Designing a minibinder against 6,7-dimethyl-8-ribityllumazine synthase

Target, 6,7-dimethyl-8-ribityllumazine synthase from Bacteroidota: MATSLKNLSEYSQDKFTDISDKTFGIVVAEWHDDITSVLCQGAIDTLLKHGAQKENIFVNTVPGSFELTLGAQFLAMQEEIDAVICIGVVIKGDTKHDDYINHAVANGLTIVSLKFNKPVSFGLVTTNNLEQALDRAGGKHGNKGVEAAAAAIGMLSF

Starting binder, 94 residues: SLGDALDKDELESLRADVQAEIDAGSDDDDAVLAAIDRLMAVAVEAALALDDEEDENRLFGLINGFARKLDEEADTPQGAFRVIRDSVDELLAQ

In silico complex, binder last:
């Protein structure tokens, strides 16, 4: 039946500690870089905590959210990259185009993941205002970059 | 080829449904999101079927162009439906 890890010492012997030979690409949108930089650091810290080597973590920036798909494609096509983590922030205005873009980007990232058979995770913070975005960049609701990195690590076990 | 990998019957059906929303003056955000999901599902199935790098790159170019047009032109549901219709037409032309 389903089995969870029993304690931290058993966790350290799990295959998750074997990412020391894995290479990660992070694509970060520059739009709202005061927030995306915090998300990116959370992702990096998570990878390091799980055993990734600093020299095997590559960070590339793109101007905005719609370029995340193209940046992810560029990284995923590189044979040495094992997983891609995409990071963006959307603070909704009065229009709906941000929701439409996010749907298209999320599906584009799925296509990249399936085509290259590599994990591509999406750490997107979408909120109605800056305060809510800051809450999800390490405030009261945690860090979406941490979650995206953890998801990428988990997908490498498949 | 990319044209052979694309589900043209679904693209024609999607085009008709999107045109109906345009003709009705629809402001239905959920219908826009559903139409995006349908378009991207066709793209995902095509990507899985393709084994030629040039066709794959062309598909990704079309997907990136679609997302860019949404950013530039889709401030309203009507704008979004028109972008979707135009992108479906680009895929049908493959």
């Amino acid at each position: 039946m389903a089995t969870s890890l029993k304690n931290l010492s058993e966790y350290s012997q799990d295959k998750f500690t074997d990412i020391s030979d894995k290479t990660f690409g992070i694509v970060v949108a520059e739009w709202h870089d005061d927030i995306t930089s915090v998300l990116c650091q959370g992702a990096i810290d998570t990878l390091l905590k799980h055993g990734a080597q600093k020299e095997n973590i590559f960070v590339n920036t793109v101007p905005g959210s719609f370029e995340l798909t193209l940046g992810a494609q560029f990284l995923a096509m590189q044979e040495e990259i094992d997983a891609v983590i995409c990071i963006g922030v959307v603070i909704k205005g009065d229009t709906k185009h941000d929701d439409y873009i996010n749907h298209a980007v999320a599906n584009g990232l799925t296509i990249v993941s399936l085509k290259f058979n590599k994990p591509v995770s999406f750490g997107l913070v979408t909120t109605n205002n800056l305060e809510q975005a800051l809450d999800r960049a390490g405030g009261k609701h945690g860090n979406k970059g941490v979650e995206a990195a953890a998801a990428a690590i988990g997908m490498l076990s498949f | 080829s990319l044209g052979d990998a694309l589900d043209k019957d679904e693209l024609e059906s999607l085009r008709a449904d999107v045109q109906a929303e345009i003709d009705a003056g629809s402001d239905d955000d959920d219908a826009v999101l559903a139409a995006i999901d349908r378009l991207m599902a066709v793209a995902v199935e095509a990507a899985l079927a393709l084994d030629d790098e040039e066709d794959e790159n062309r598909l990704f170019g079309l997907i990136n162009g679609f997302a860019r047009k949404l950013d530039e032109e889709a401030d309203t549901p009507q704008g979004a439906f028109r972008v979707i219709r135009d992108s479906v037409d680009e895929l049908l032309a493959q």

The site is mostly helical. The target offers nonpolar surface at F66, L70, Y100, I101, A104, I111 and V112, alongside polar Q73, H103 and N107 and charged K96 and K115. The binder meets it mainly with helices 2 and 3. Every structure and binding effect described here is computed, not measured.

Each mutant is made from the template, the best design so far, and compared with it. Replacements are always in the binder. Both chains have an F66 and an L70.

1. Q: Binder D71, in helix 3, rests against target F66 and I101. What does D71→H do?

A: It is predicted to impair binding, and the template stays. The mutant cannot be placed reliably on the target, so no contacts explain the loss.

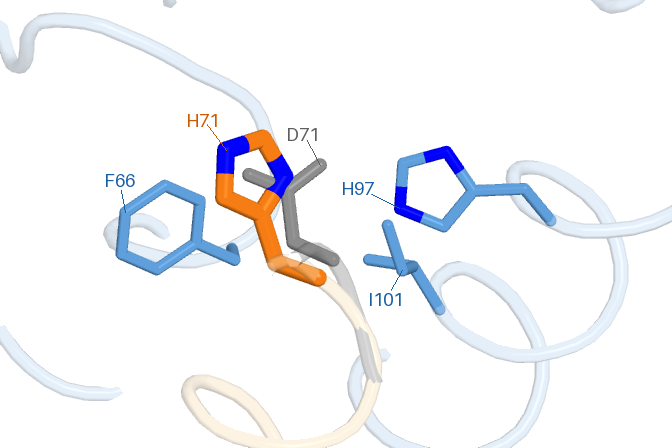
D71→H near target F66, H97 and I101, with the old side chain gray, the new one orange and target residues blue. Each close-up shows one of several predicted models, with close polar atoms joined by dashes; a bond that most other predictions lack is treated as absent in the text.

2. Q: Binder L33 touches target Y100 and H103, binder N64 touches target L70, and binder L70 touches target Y100 and I101. How does L33→A/N64→S/L70→K fare?

A: Predicted binding is greatly impaired, and the complex is uncertain. Shortening one leucine and giving the other position a charge may strip nonpolar cover from target Y100, though no replacement is tested alone.

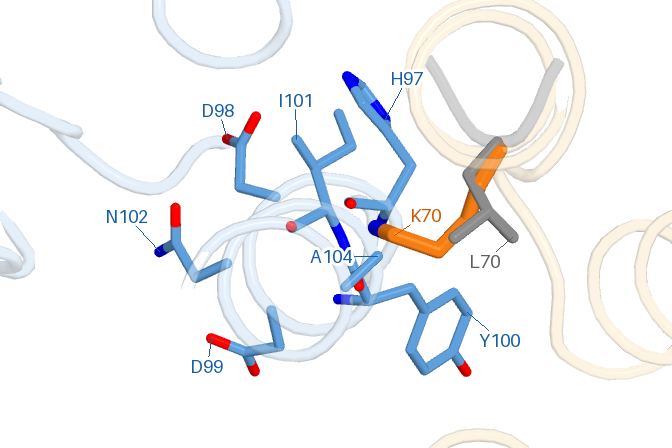
Binder L70→K, overlaid on the template's pose, near target H97, Y100, I101 and A104.

3. Q: Binder L48 meets target L114, binder F66 meets target A104, and binder loop residue D75 touches target T95 and hydrogen-bonds to H97. What follows from L48→Q/F66→K/D75→Y?

A: The set is predicted to impair binding severely. No dependable arrangement emerges. Two nonpolar contacts become polar or charged while a small acid becomes a bulky ring, and any of these could contribute.

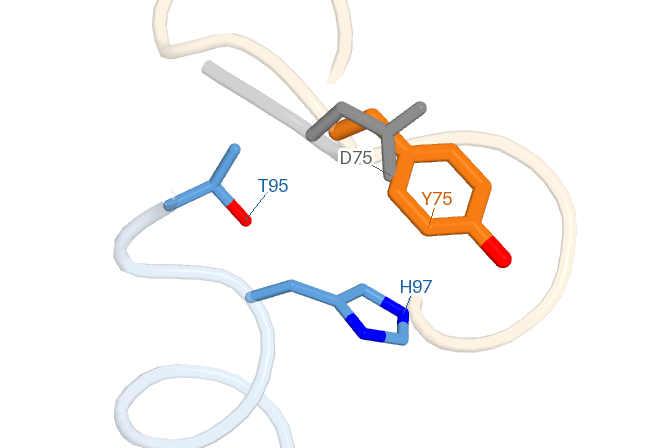
D75→Y beside target T95 and H97.

4. Q: In binder helix 2, V44 touches target I111 and E45 has no steady partner. In helix 3, N64 touches target L70. What does V44→Q/E45→P/N64→S do?

A: It is predicted to improve binding and becomes the template. Binder Q44 reaches target I111 and L114, P45 makes no steady contact, and S64 hydrogen-bonds to the backbone of target L70. Binder D37 gains a hydrogen bond to target N107, while binder D29 loses its salt bridge to target K96 and binder D75 loses its contacts. A small hydroxyl may suit the close approach to the target backbone, but the credit cannot be divided, and N64→S was also in mutant 2.

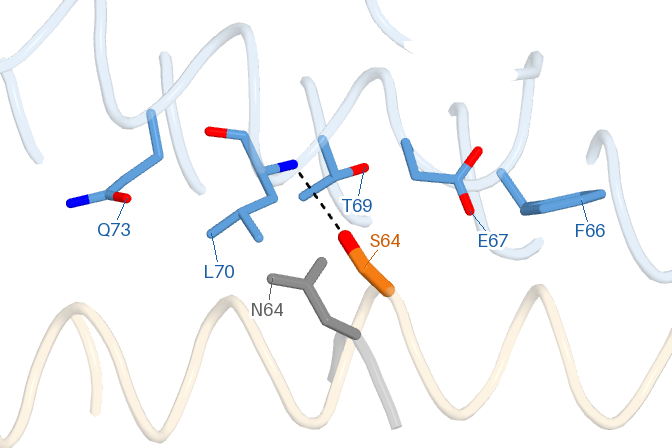
N64→S among target F66, E67, T69, L70 and Q73.

5. Q: Binder D29 touches target K96 and hydrogen-bonds to Y100. Binder I36 lies on target Y100, H103 and A104, and binder F60 on target T69, Q73, I111 and V112. What about D29→E/I36→L/F60→W?

A: These replacements are predicted to impair binding greatly, leaving no trustworthy pose. Each keeps its chemical class, so shape may be the issue: tryptophan, for example, could be too large for the space around F60.

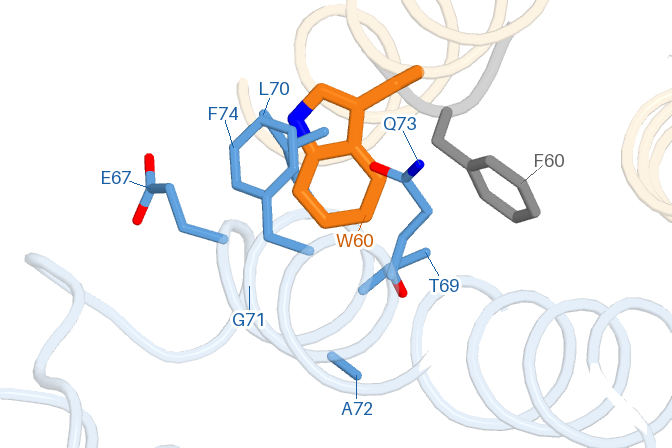
F60→W, overlaid on the template's pose, near target T69, L70, Q73 and F74.

6. Q: Binder V32 touches target Y100, binder F60 sits among target T69, Q73, I111 and V112, and binder D71 meets target F66 and I101. How does V32→S/F60→H/D71→E compare?

A: Modelled binding is sharply impaired, with no reliable placement. Serine and histidine are more polar than the residues they replace and probably cover the nonpolar surface less well. The share of E71 is unknown.

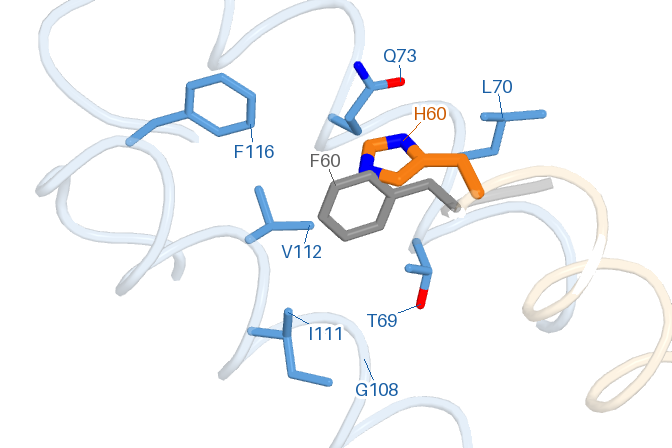
F60→H, overlaid on the template's pose, near target T69, Q73, I111 and V112.

7. Q: Binder M40 lies against target N107, binder F60 fills the pocket by target I111 and V112, and binder A74 grazes target H97 and Y100. What does M40→N/F60→V/A74→L do?

A: It is predicted to impair binding heavily, and the pose is unresolved. Shorter side chains at 40 and 60 may leave gaps, while leucine may crowd the loop at 74.

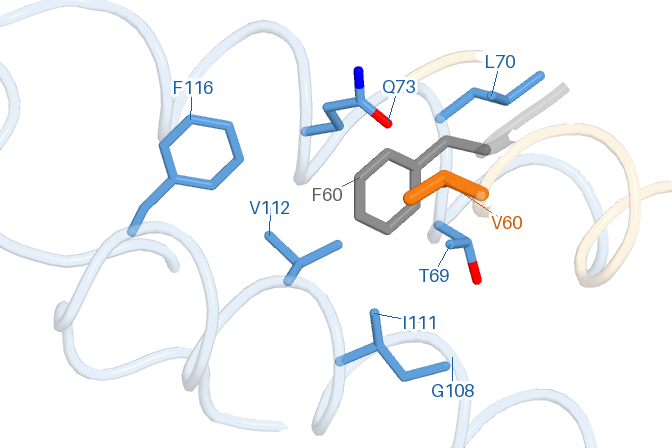
F60→V among target T69, Q73, I111 and V112.

8. Q: Binder E56, in helix 3, lies along target K115 and forms a salt bridge with it. What is the effect of E56→I?

A: This replacement is predicted to improve binding and joins the template. I56 keeps the contact with target K115 without the charge pairing. Exposed salt bridges often gain little over contact with water, so isoleucine may do more by covering the lysine's hydrocarbon stem.

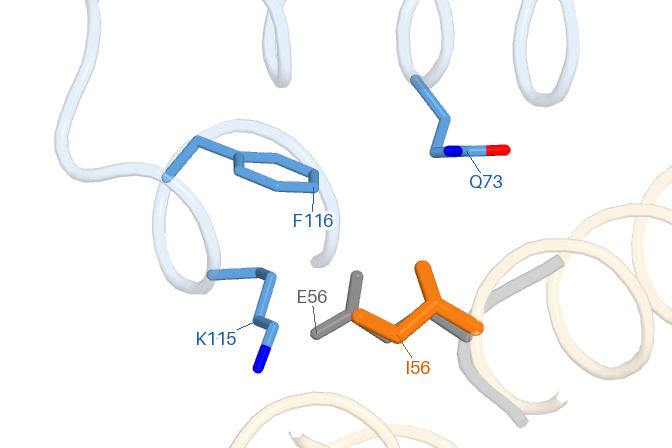
E56→I near target Q73, K115 and F116.

9. Q: Binder L62 has no steady target partner, binder D71 touches target F66 and I101, and binder A74 skims target H97 and Y100. How does L62→R/D71→H/A74→G fare?

A: Predicted binding improves, and all three replacements enter the template. H71 touches target W31 as well as F66 and I101. Binder R62 has no steady contact, and G74 remains marginal. A ring plausibly suits this aromatic patch, yet D71→H alone was unfavorable in mutant 1. Any benefit therefore seems to depend on context, perhaps a more flexible loop at G74 or the earlier replacements.

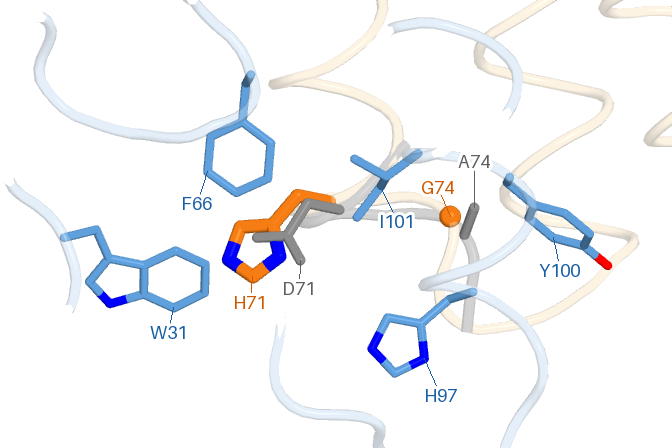
D71→H/A74→G near target W31, F66, H97, Y100 and I101.

10. Q: Binder Q44 now touches target I111, binder H71 meets target W31, F66 and I101, and G79 in binder helix 4 has no steady contact. What comes of Q44→A/H71→E/G79→S?

A: The mutant is predicted to impair binding. A44 still touches target I111, and S79 finds no steady partner. E71 keeps target F66 and I101 but loses W31. Target H97 gains backbone hydrogen bonds with binder L70 and E71 and a contact with binder D75, but these apparently do not repay the lost ring or the shortened residue 44.

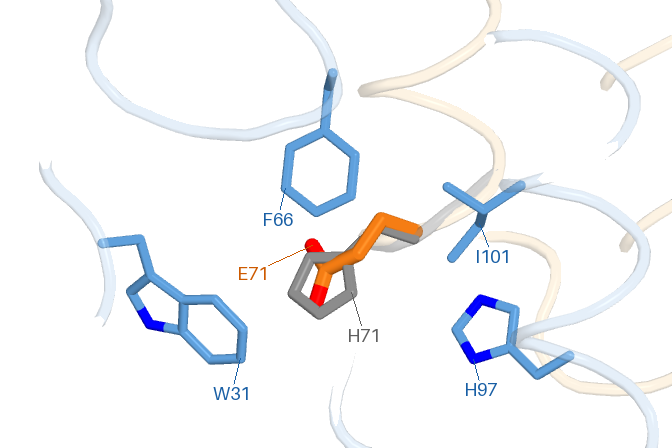
H71→E near target W31, F66, H97 and I101.

11. Q: Binder L33 lies on target Y100 and H103, and binder F60 on target T69, Q73, I111 and V112. Binder R68 touches target F66 and forms a salt bridge with target E67. What does L33→F/F60→L/R68→K do?

A: It is predicted to impair binding greatly. All three positions keep their partners, and F33 adds target D99. Binder D37 gains packing against target H103 but loses its hydrogen bond to N107, while binder I56 and I63 lose target Q73 and T69, respectively. The contacts do not clearly explain so large an effect, though leucine may fill the pocket less snugly than phenylalanine.

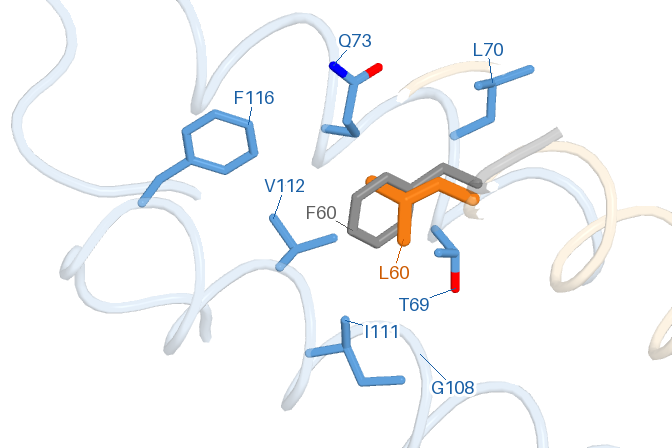
F60→L among target T69, Q73, I111 and V112.

12. Q: Binder M40 touches target A104 and N107, binder G65 has no steady partner, and binder H71 meets target W31, F66 and I101. How does M40→F/G65→S/H71→F compare?

A: Predicted binding is essentially unchanged, so the template stays. F40 adds target I111, F71 adds target D94 and T95, and S65 makes no steady contact. Binder D37 also settles against target H103. Aromatic rings appear tolerated at 40 and 71, but wider contact need not bring a gain.

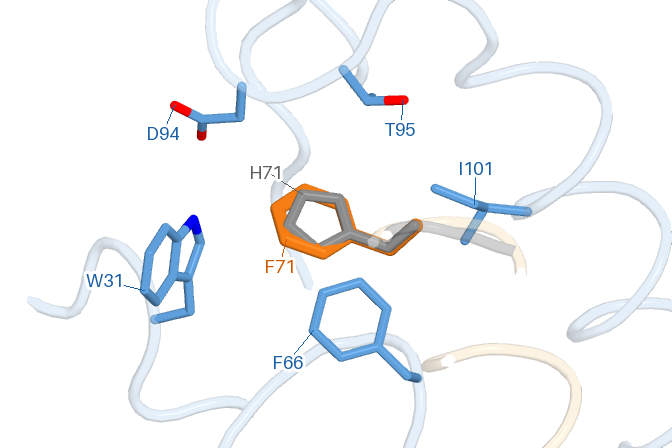
H71→F near target W31, F66, D94, T95 and I101.

13. Q: Binder D29 touches target K96 and hydrogen-bonds to Y100, binder I63 touches target T69, and binder F66 covers target A104. What follows from D29→N/I63→T/F66→R?

A: Computed binding is severely impaired. N29 keeps the bond to target Y100 but loses K96, and T63 still meets target T69. R66 has no steady contact, and binder M40 also leaves target A104. Uncovering this nonpolar spot is a likely cause, although the lost charge at 29 may matter too.

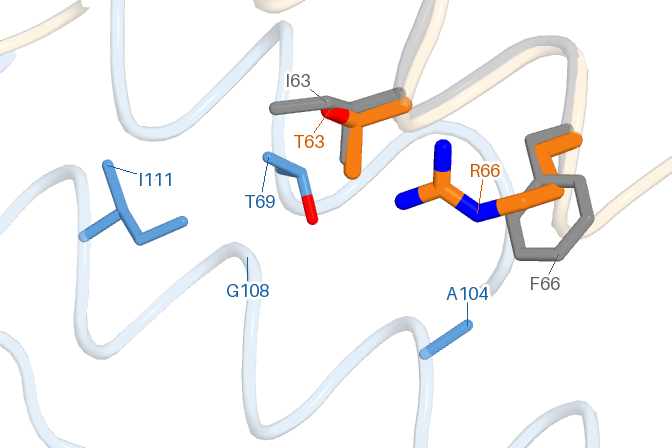
Binder I63→T/F66→R near target T69, A104, G108 and I111.

14. Q: Binder S64 hydrogen-bonds to the backbone of target F66 and L70. What does S64→V do?

A: This single replacement is predicted to impair binding greatly. V64 touches target L70 but has no hydroxyl to make those bonds. Binder I56, I63 and A67 lose target Q73, T69 and F66, respectively, suggesting that the branched side chain also nudges helix 3 away.

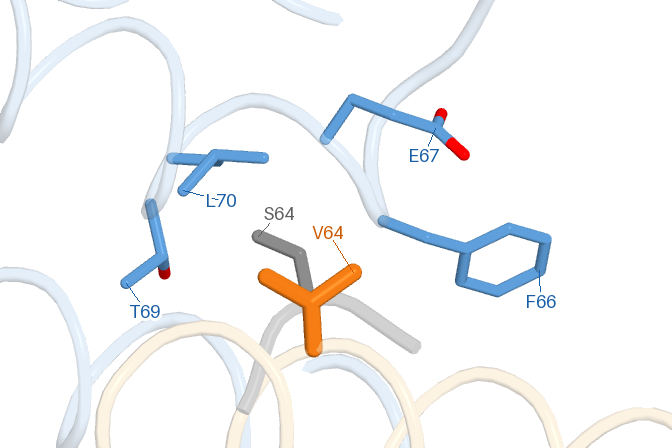
S64→V beside target F66, E67, T69 and L70.

15. Q: Binder Q44 touches target I111, binder I56 touches target Q73 and K115, and binder H71 meets target W31, F66 and I101. What happens with Q44→V/I56→E/H71→D, which restores three starting residues?

A: The reversal is predicted to impair binding sharply. V44 keeps target I111. E56 regains the salt bridge to target K115 but loses Q73, and binder L48 loses target K115. D71 gains a backbone hydrogen bond with target H97 but loses W31. As in mutants 8 and 10, packing seems more useful than acidic groups at 56 and 71, though the effects are not separated here.

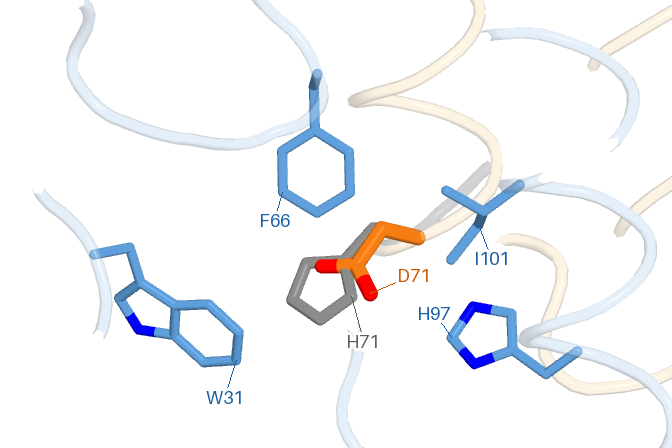
H71→D near target W31, F66, H97 and I101.

The best design is mutant 9, which carries V44→Q/E45→P/E56→I/L62→R/N64→S/D71→H/A74→G. It is predicted to bind far better than the start, and its interface is modelled with confidence.

Final binder: SLGDALDKDELESLRADVQAEIDAGSDDDDAVLAAIDRLMAVAQPAALALDDEEDINRLFGRISGFARKLHEEGDTPQGAFRVIRDSVDELLAQ

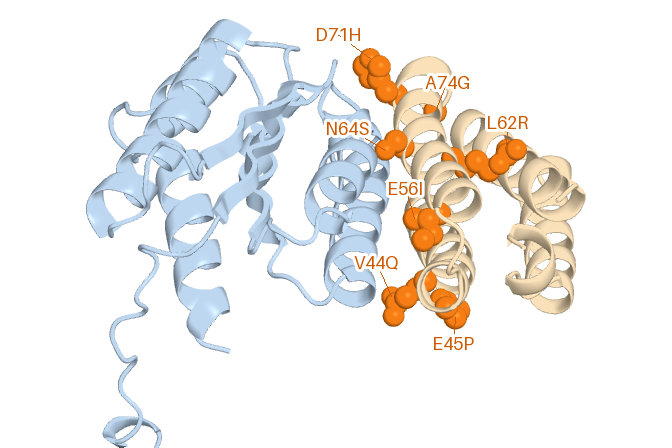
The final complex, with the target pale blue, the binder pale orange and side chains that differ from the start as orange spheres.

For this target, the predictions favor a closely fitted nonpolar face. Binder V32, L33, I36, L70 and A80 surround target Y100, binder M40 and F66 cover target A104, and binder F60 sits among target T69, Q73, I111 and V112. Every mutant that replaces F60 fares much worse, although each carries other replacements too.

The clearest preferences, from single replacements, are for serine over valine at binder position 64, where a hydroxyl reaches the target backbone, and isoleucine over glutamate at 56, beside target K115. In the final context, position 71 appears to suit histidine or phenylalanine against target W31, F66 and I101. Polar links complete the interface: binder D29 to target Y100, binder D37 to target H103 and N107, binder N57 to target Q73, and binder R68 to target E67.

The predictions argue against shrinking the nonpolar face or putting charge into it, against a branched nonpolar residue at 64, and against returning to acids at 56 and 71.